The target is a SecA family profile domain-containing protein from Actinomycetota, and the sequence used here may be just one domain of it. Its site is mostly helical, combining an N-terminal stretch rich in hydrophobic side chains with a largely charged stretch further along the chain.

Target sequence: MGIGDFFKNLFNRSTHVDRVASYVIREHERGRSLTEILDDPYVKNRTTPQERDRLLDRPEVIRALGDDVVGQAKAET

The starting design is an 88-residue minibinder: MSRALFQKLVIDHFKDLFRFYQSEVKKNPSYSYKSVTLSQLDSIFDKKVKPKYKRKFSDSEKLSVITKGKEFFQIAVEQFGPGFNLDN

Here is the predicted structure of the unmutated complex.
Amino acid sequence: MGIGDFFKNLFNRSTHVDRVASYVIREHERGRSLTEILDDPYVKNRTTPQERDRLLDRPEVIRALGDDVVGQAKAET
Amino acid sequence: MSRALFQKLVIDHFKDLFRFYQSEVKKNPSYSYKSVTLSQLDSIFDKKVKPKYKRKFSDSEKLSVITKGKEFFQIAVEQFGPGFNLDN
């Protein structure tokens, strides 16, 4: 695999995960628990477990959900 | 910032971050990629990436670039280790 193909794949994947991260933030702002949101078919069908774990480390996610909420979810993995 | 410029900046930051990592591993083979701090990411952008461009970058733009570059860096290290070829 050439380095150009590596970046193309990562940008495509990352853009996809960015949309899921936005969904997680919006649903949490609406009052849904993070546990419920992460079990949502939209999230589960569009991410791998590793991508969901990395999503919880994103600064925008931590900022929107709070350290306590994100920390609780990471402890359960 | 345009999508094309964003992607170019992310690639540039990734490459310089990876070169930093490779240098640290040569000094200490036990060096962990998890030791990279936000301050180091920020410094690499300002010292290595930003000078290649003739524009200013907002804090929001810089943060977007360095966090995406770090994400790709972690993936590359986890898949390929320090031997990943940056020149192809």

Nothing here is measured: the structures are predictions, and every statement about binding is inferred from them.

At the start, binder helix 1 (Q7, V10, I11, F14) lies against the target's F6, F7 and F11. Binder helix 3 runs from that hydrophobic patch to the target's D18, R54, R58 and P59, while the binder's loop residue F84 touches target I3 and F6. Each mutant is built on, and compared with, the best design so far, which I call the template. Mutations always refer to the binder.

Mutant 1: H13F/E71W

With H13F/E71W, predicted affinity rises sharply. Position 13, in helix 1, makes no consistent target contact as either histidine or phenylalanine. In helix 3, E71 gives up a salt bridge to target R58, and the tryptophan lies against target V17, E51, R54 and R58. The binder's L63, I66 and T67 also gain contacts along target R58 to E60.

An indole can cover both a valine and the aliphatic stems of charged residues, so W71 is the likelier contributor, although this pair does not separate the two mutations. Both go into the template.

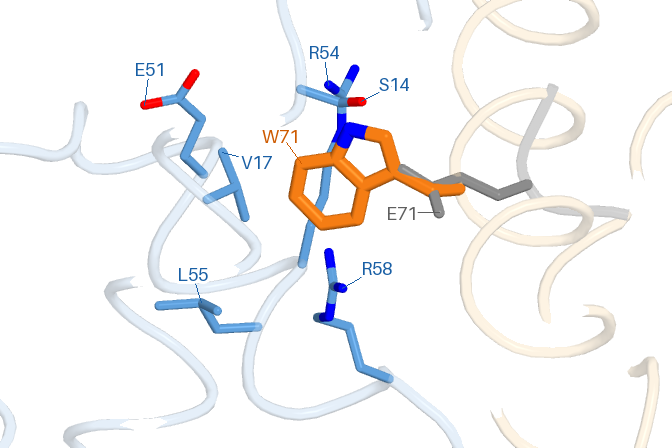
E71W with target S14, V17, E51, R54, L55 and R58, showing the old side chain in gray, the new one in orange and target residues in blue. Here and below, any dashes link polar atoms that lie close in one sampled model; the discussion ignores those that don't recur across predictions.

Mutant 2: T67V

T67V, in helix 3, is computed to be strongly unfavorable. The template's threonine sits against target R58, P59 and E60 and hydrogen-bonds to the E60 backbone. With valine, the binder can no longer be placed reliably on the target. Valine has nearly the same shape but no hydroxyl, which suggests that this hydrogen bond matters. The template keeps T67.

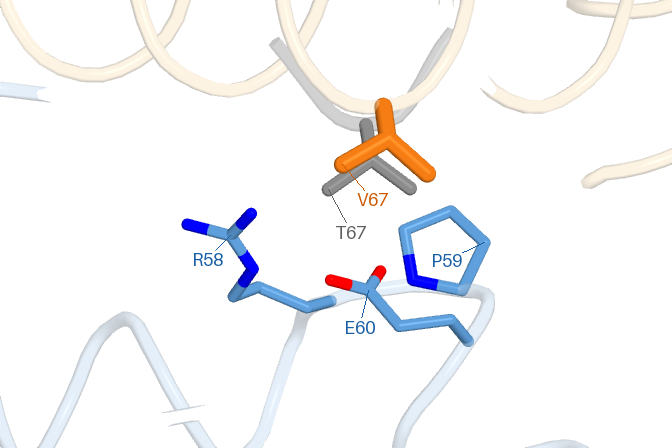
T67V beside target R58, P59 and E60.

Mutant 3: T67M/F72Y

The helix 3 pair T67M/F72Y is predicted to diminish binding greatly. Methionine replaces the hydroxyl at 67 with a long, flexible chain. Tyrosine adds a hydroxyl to F72, whose ring rests among target F7, L10 and F11, where a polar group may find no partner. The modelled complex is too uncertain to show new contacts, and either mutation could be responsible. Neither is kept.

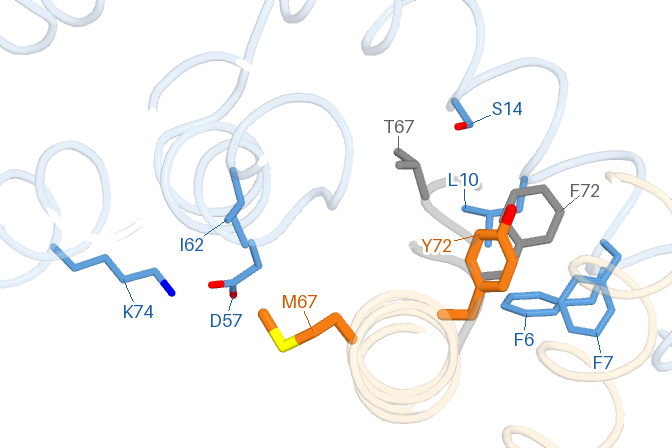
F72Y and T67M, with target residues including F6, F7, L10, S14, D57 and I62.

Mutant 4: K68R/F84I

Predicted affinity falls steeply with K68R/F84I. In the template, K68 of helix 3 hydrogen-bonds to target S14 and forms a salt bridge with D18, while the loop's F84 covers target I3 and F6. Arginine keeps the charge but changes the geometry, and isoleucine stays hydrophobic but loses the flat ring. No dependable binding arrangement emerges, so I cannot divide the blame. Both are discarded.

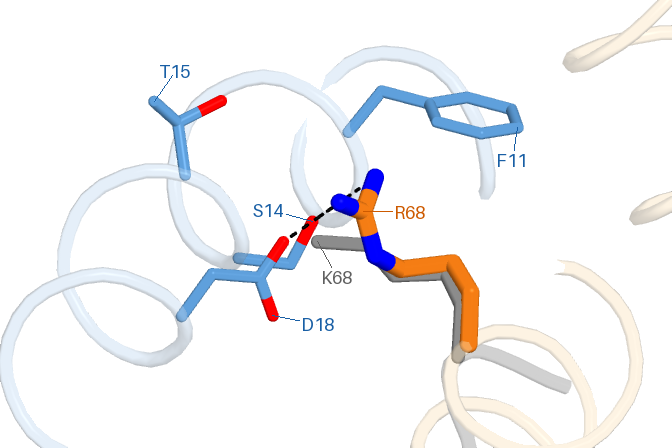
K68R near target F11, S14, T15 and D18.

Mutant 5: I11W/E78D

I11W/E78D is computed to be highly unfavorable. I11, in helix 1, touches target F7 and F11, whereas tryptophan touches I3 and F7. Binder F6, V10 and K68 pick up contacts with the target's phenylalanines, suggesting that the interface shifts around the larger ring. In helix 3, D78 retains the salt bridge to target R54 but loses the glutamate's hydrogen bond to Q50. This pair alone cannot show which change is costly, and the template stays as it is.

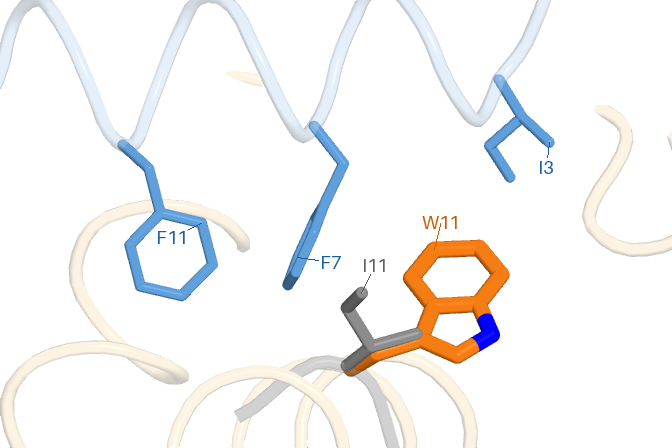
I11W among target I3, F7 and F11.

Mutant 6: F14Y/W71K

For F14Y/W71K, predicted affinity drops a long way. F14, in helix 1, normally nestles against target F6 and F7, a nonpolar setting for tyrosine's hydroxyl. Lysine at 71 removes the broad ring and would bring positive charge near target R54 and R58. Both are plausible liabilities, but the mutant's placement is too uncertain to check either. It is set aside.

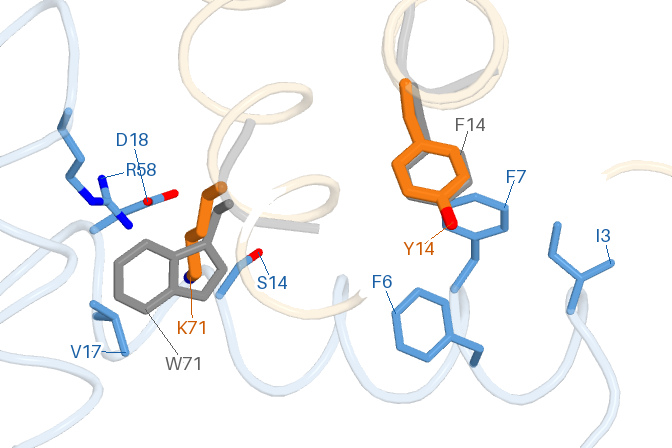
W71K and F14Y with target I3, F6, F7, S14, V17, D18 and R58.

Mutant 7: L63M

L63M is predicted to diminish binding severely. This helix 3 leucine contacts target P59, E60 and R63, and methionine leaves the binder without a well-defined position. A branched side chain may fill the spot better than a flexible one, though the contacts do not really explain so large an effect. L63 stays.

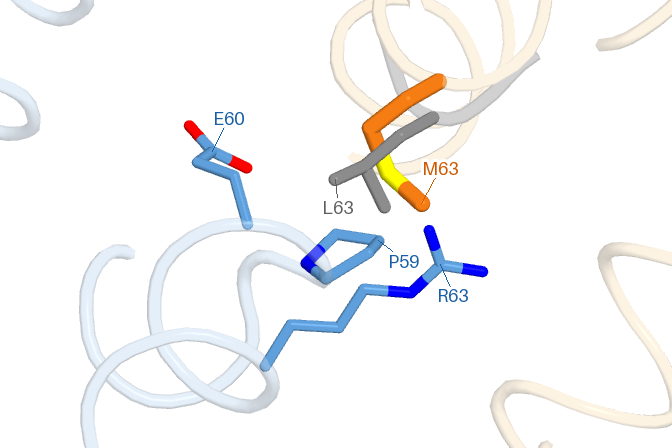
L63M next to target P59, E60 and R63.

Mutant 8: T67S/A76Y

With T67S/A76Y, both in helix 3, predicted affinity falls. Serine hydrogen-bonds to target R58 and E60 and still touches P59, but binder I66 and K70 lose hold of that proline. Tyrosine at 76 meets target I3 instead of the F6 touched by alanine, and binder F84 loses its I3 contact.

The loss is milder than with valine at 67, consistent with a useful hydroxyl. It could stem from threonine's missing methyl, the bulky tyrosine or both. Neither mutation is adopted.

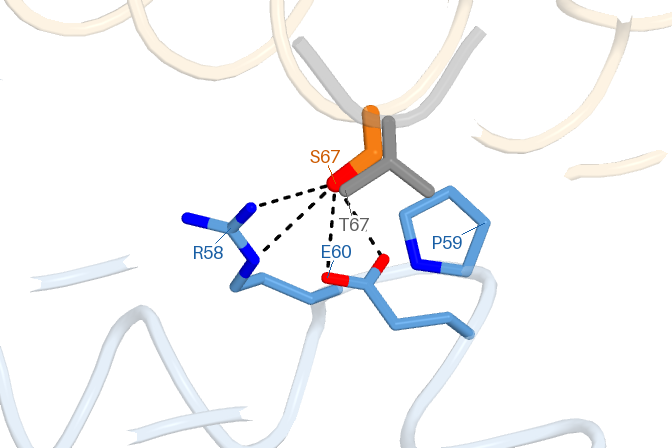
T67S alongside target R58, P59 and E60.

Mutant 9: E78D

On its own, E78D is predicted to boost binding. The salt bridge to target R54 survives, while the hydrogen bond to Q50 drops out of this model. A shorter acid may pay less in flexibility to hold the same ion pair, but the contacts show no clear reason for the gain. The result also points to I11W as the problem in mutant 5, which was built on the same template. D78 is carried forward.

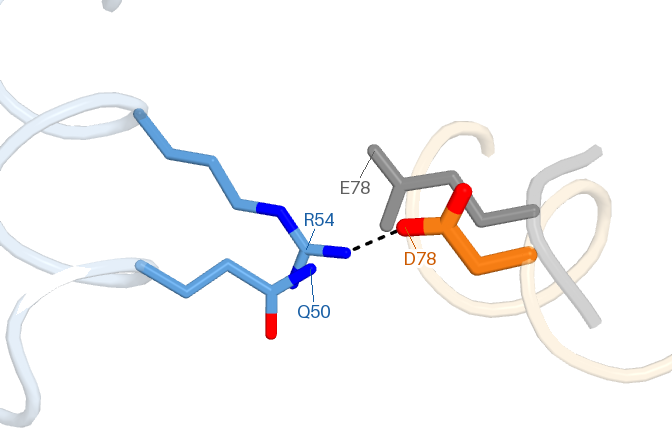
E78D facing target Q50 and R54.

Mutant 10: K68E

The charge reversal K68E is computed to be very unfavorable. Glutamate still hydrogen-bonds to target S14, but trades the salt bridge with D18 for bridges to R54 and R58. Meanwhile, binder L38 in helix 2 loses target P59, and binder L63 loses E60 and R63. My reading is that the new ion pairs draw the binder into a poorer fit, which extra contacts toward the target's N-terminus do not repay. K68 remains.

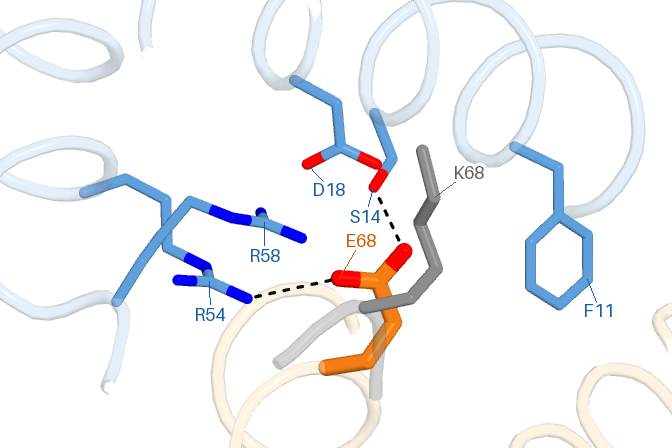
K68E with target F11, S14, D18, R54 and R58.

Mutant 11: I11A/D78E

I11A/D78E lowers predicted affinity substantially. Alanine keeps contact with target F7 but loses F11, and binder F14 and K15 now touch target I3. Glutamate at 78 still pairs with target R54.

Undoing E78D presumably explains part of the loss, but its size suggests that alanine costs something too. Taken with I11W, this hints that position 11 suits a medium-sized hydrophobe. The template is unchanged.

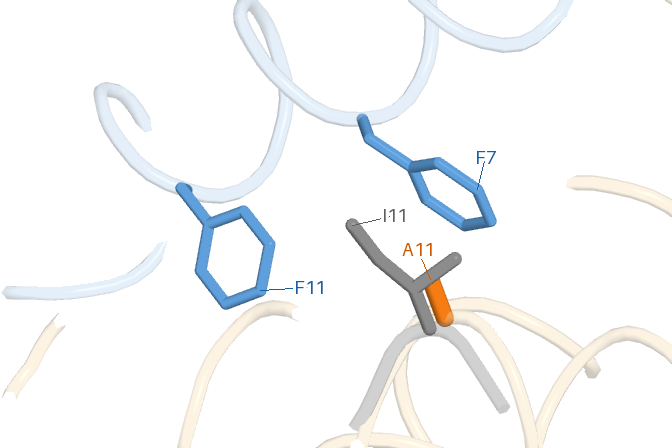
I11A opposite target F7 and F11.

Mutant 12: K70F

Predicted affinity rises with K70F, in helix 3. Lysine touches target P59 and hydrogen-bonds to the backbone of D57. Phenylalanine forgoes that bond and rests against both residues. Elsewhere, binder K34 gains a salt bridge to target D53, and binder W71 loses contact with target R58. Aromatic rings often stack well on proline, which may explain why the trade pays. F70 joins the template.

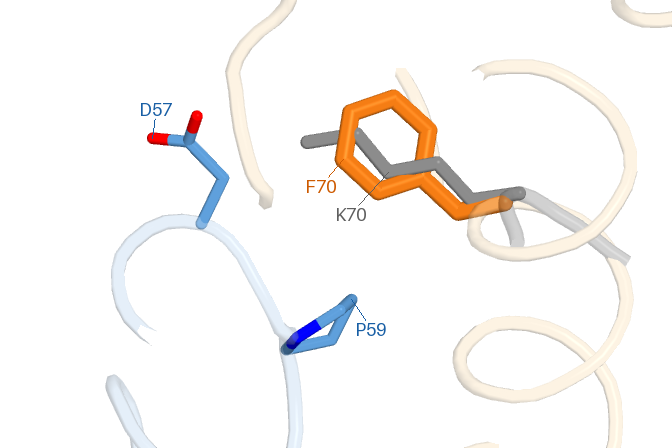
K70F by target D57 and P59.

Mutant 13: W71E

The reversion W71E is predicted to diminish binding drastically. Tryptophan now contacts target V17, E51 and R54, and restoring glutamate leaves no trustworthy model of the complex. Because binder F13 is still present, this isolates the value of W71 in this template. It also fits the lysine result in mutant 6: the position seems to need a broad ring more than a charge. W71 is retained.

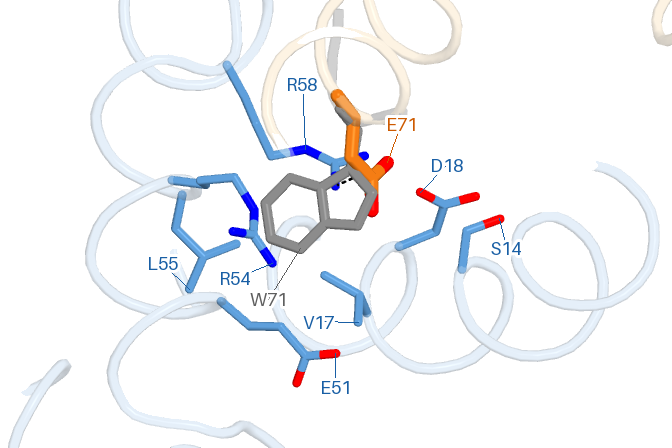
W71E with target S14, V17, D18, E51, R54, L55 and R58.

Mutant 14: Q7E

Q7E, in helix 1, is computed to be markedly unfavorable. Both glutamine and glutamate touch target F11, but a carboxylate is likely to be costlier to strip of water beside that ring. Far from the mutation, binder T67 loses its contact with target R58 and its hydrogen bond to the E60 backbone, so the whole binder may sit differently. The mutation is dropped.

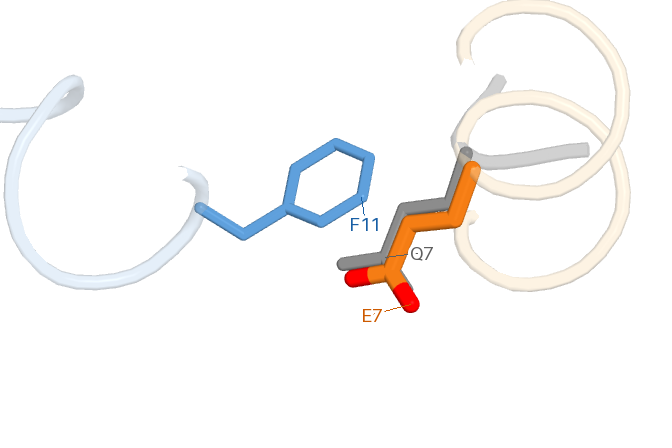
Q7E against target F11.

Mutant 15: Q7W/K15R

The helix 1 pair Q7W/K15R is predicted to boost binding. Tryptophan spans target F7 and F11, where glutamine reaches only F11. K15 just grazes target I3 and F7, while arginine settles against I3. The neighbors rearrange: binder V10 moves from target F11 to F7, binder I11 releases F11, and binder F14 gains target I3.

Fuller coverage of the hydrophobic patch is a reasonable explanation, though neither mutation can be credited alone. Both enter the template.

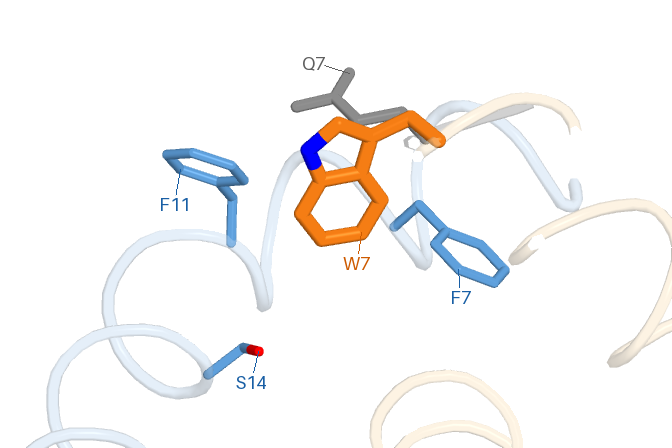
Q7W with target F7, F11 and S14.

Mutant 16: T67K

With T67K, predicted affinity falls heavily. Lysine touches only target E60, losing R58, P59 and the backbone hydrogen bond. New contacts elsewhere, including a salt bridge from binder K34 to target D57, do not compensate. Across valine, methionine, serine and lysine, the simplest inference is that this spot prefers threonine's combination of compact branching and a hydroxyl. T67 is kept.

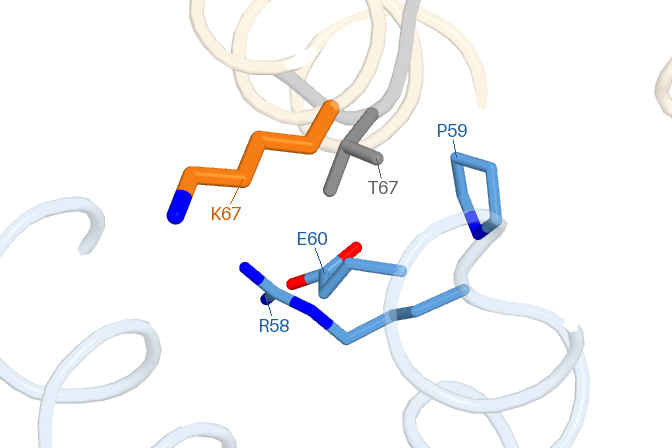
T67K near target R58, P59 and E60.

The best design is mutant 15, which carries Q7W/H13F/K15R/K70F/E71W/E78D relative to the start. Its predicted affinity is far higher than the starting design's, and its interface is modelled with confidence.

Final sequence: MSRALFWKLVIDFFRDLFRFYQSEVKKNPSYSYKSVTLSQLDSIFDKKVKPKYKRKFSDSEKLSVITKGFWFFQIAVDQFGPGFNLDN

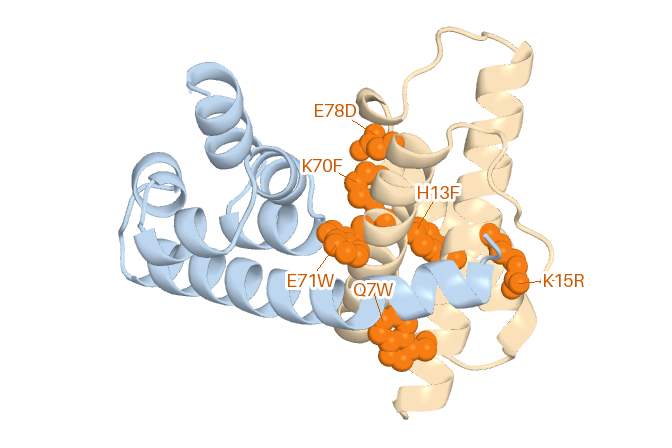
The final complex, with the target in pale blue, the binder in pale orange and side chains that differ from the start as orange spheres.

For this target, the predictions favor a hydrophobic cover over its I3, F6, F7, L10 and F11. Binder W7, V10, I11, F14, F72, I75, F80 and F84 supply most of it, with a medium-sized side chain apparently preferred at 11. They also favor tryptophan at 71, which in the final model lies against target L10, R13, S14 and V17. Around target P59, they favor leucine at 63, threonine at 67 to hydrogen-bond with the E60 backbone, and phenylalanine at 70. The preferred charged partners are lysine at 68 for target S14 and D18, and aspartate at 78 for target R54.

The changes to avoid, by the same predictions, are an acid at binder position 7 or 68, a charged replacement for W71, and even conservative substitutions such as L63M and T67V. F14Y, K68R, F72Y, A76Y and F84I appear only in unfavorable pairs, so their individual effects remain uncertain.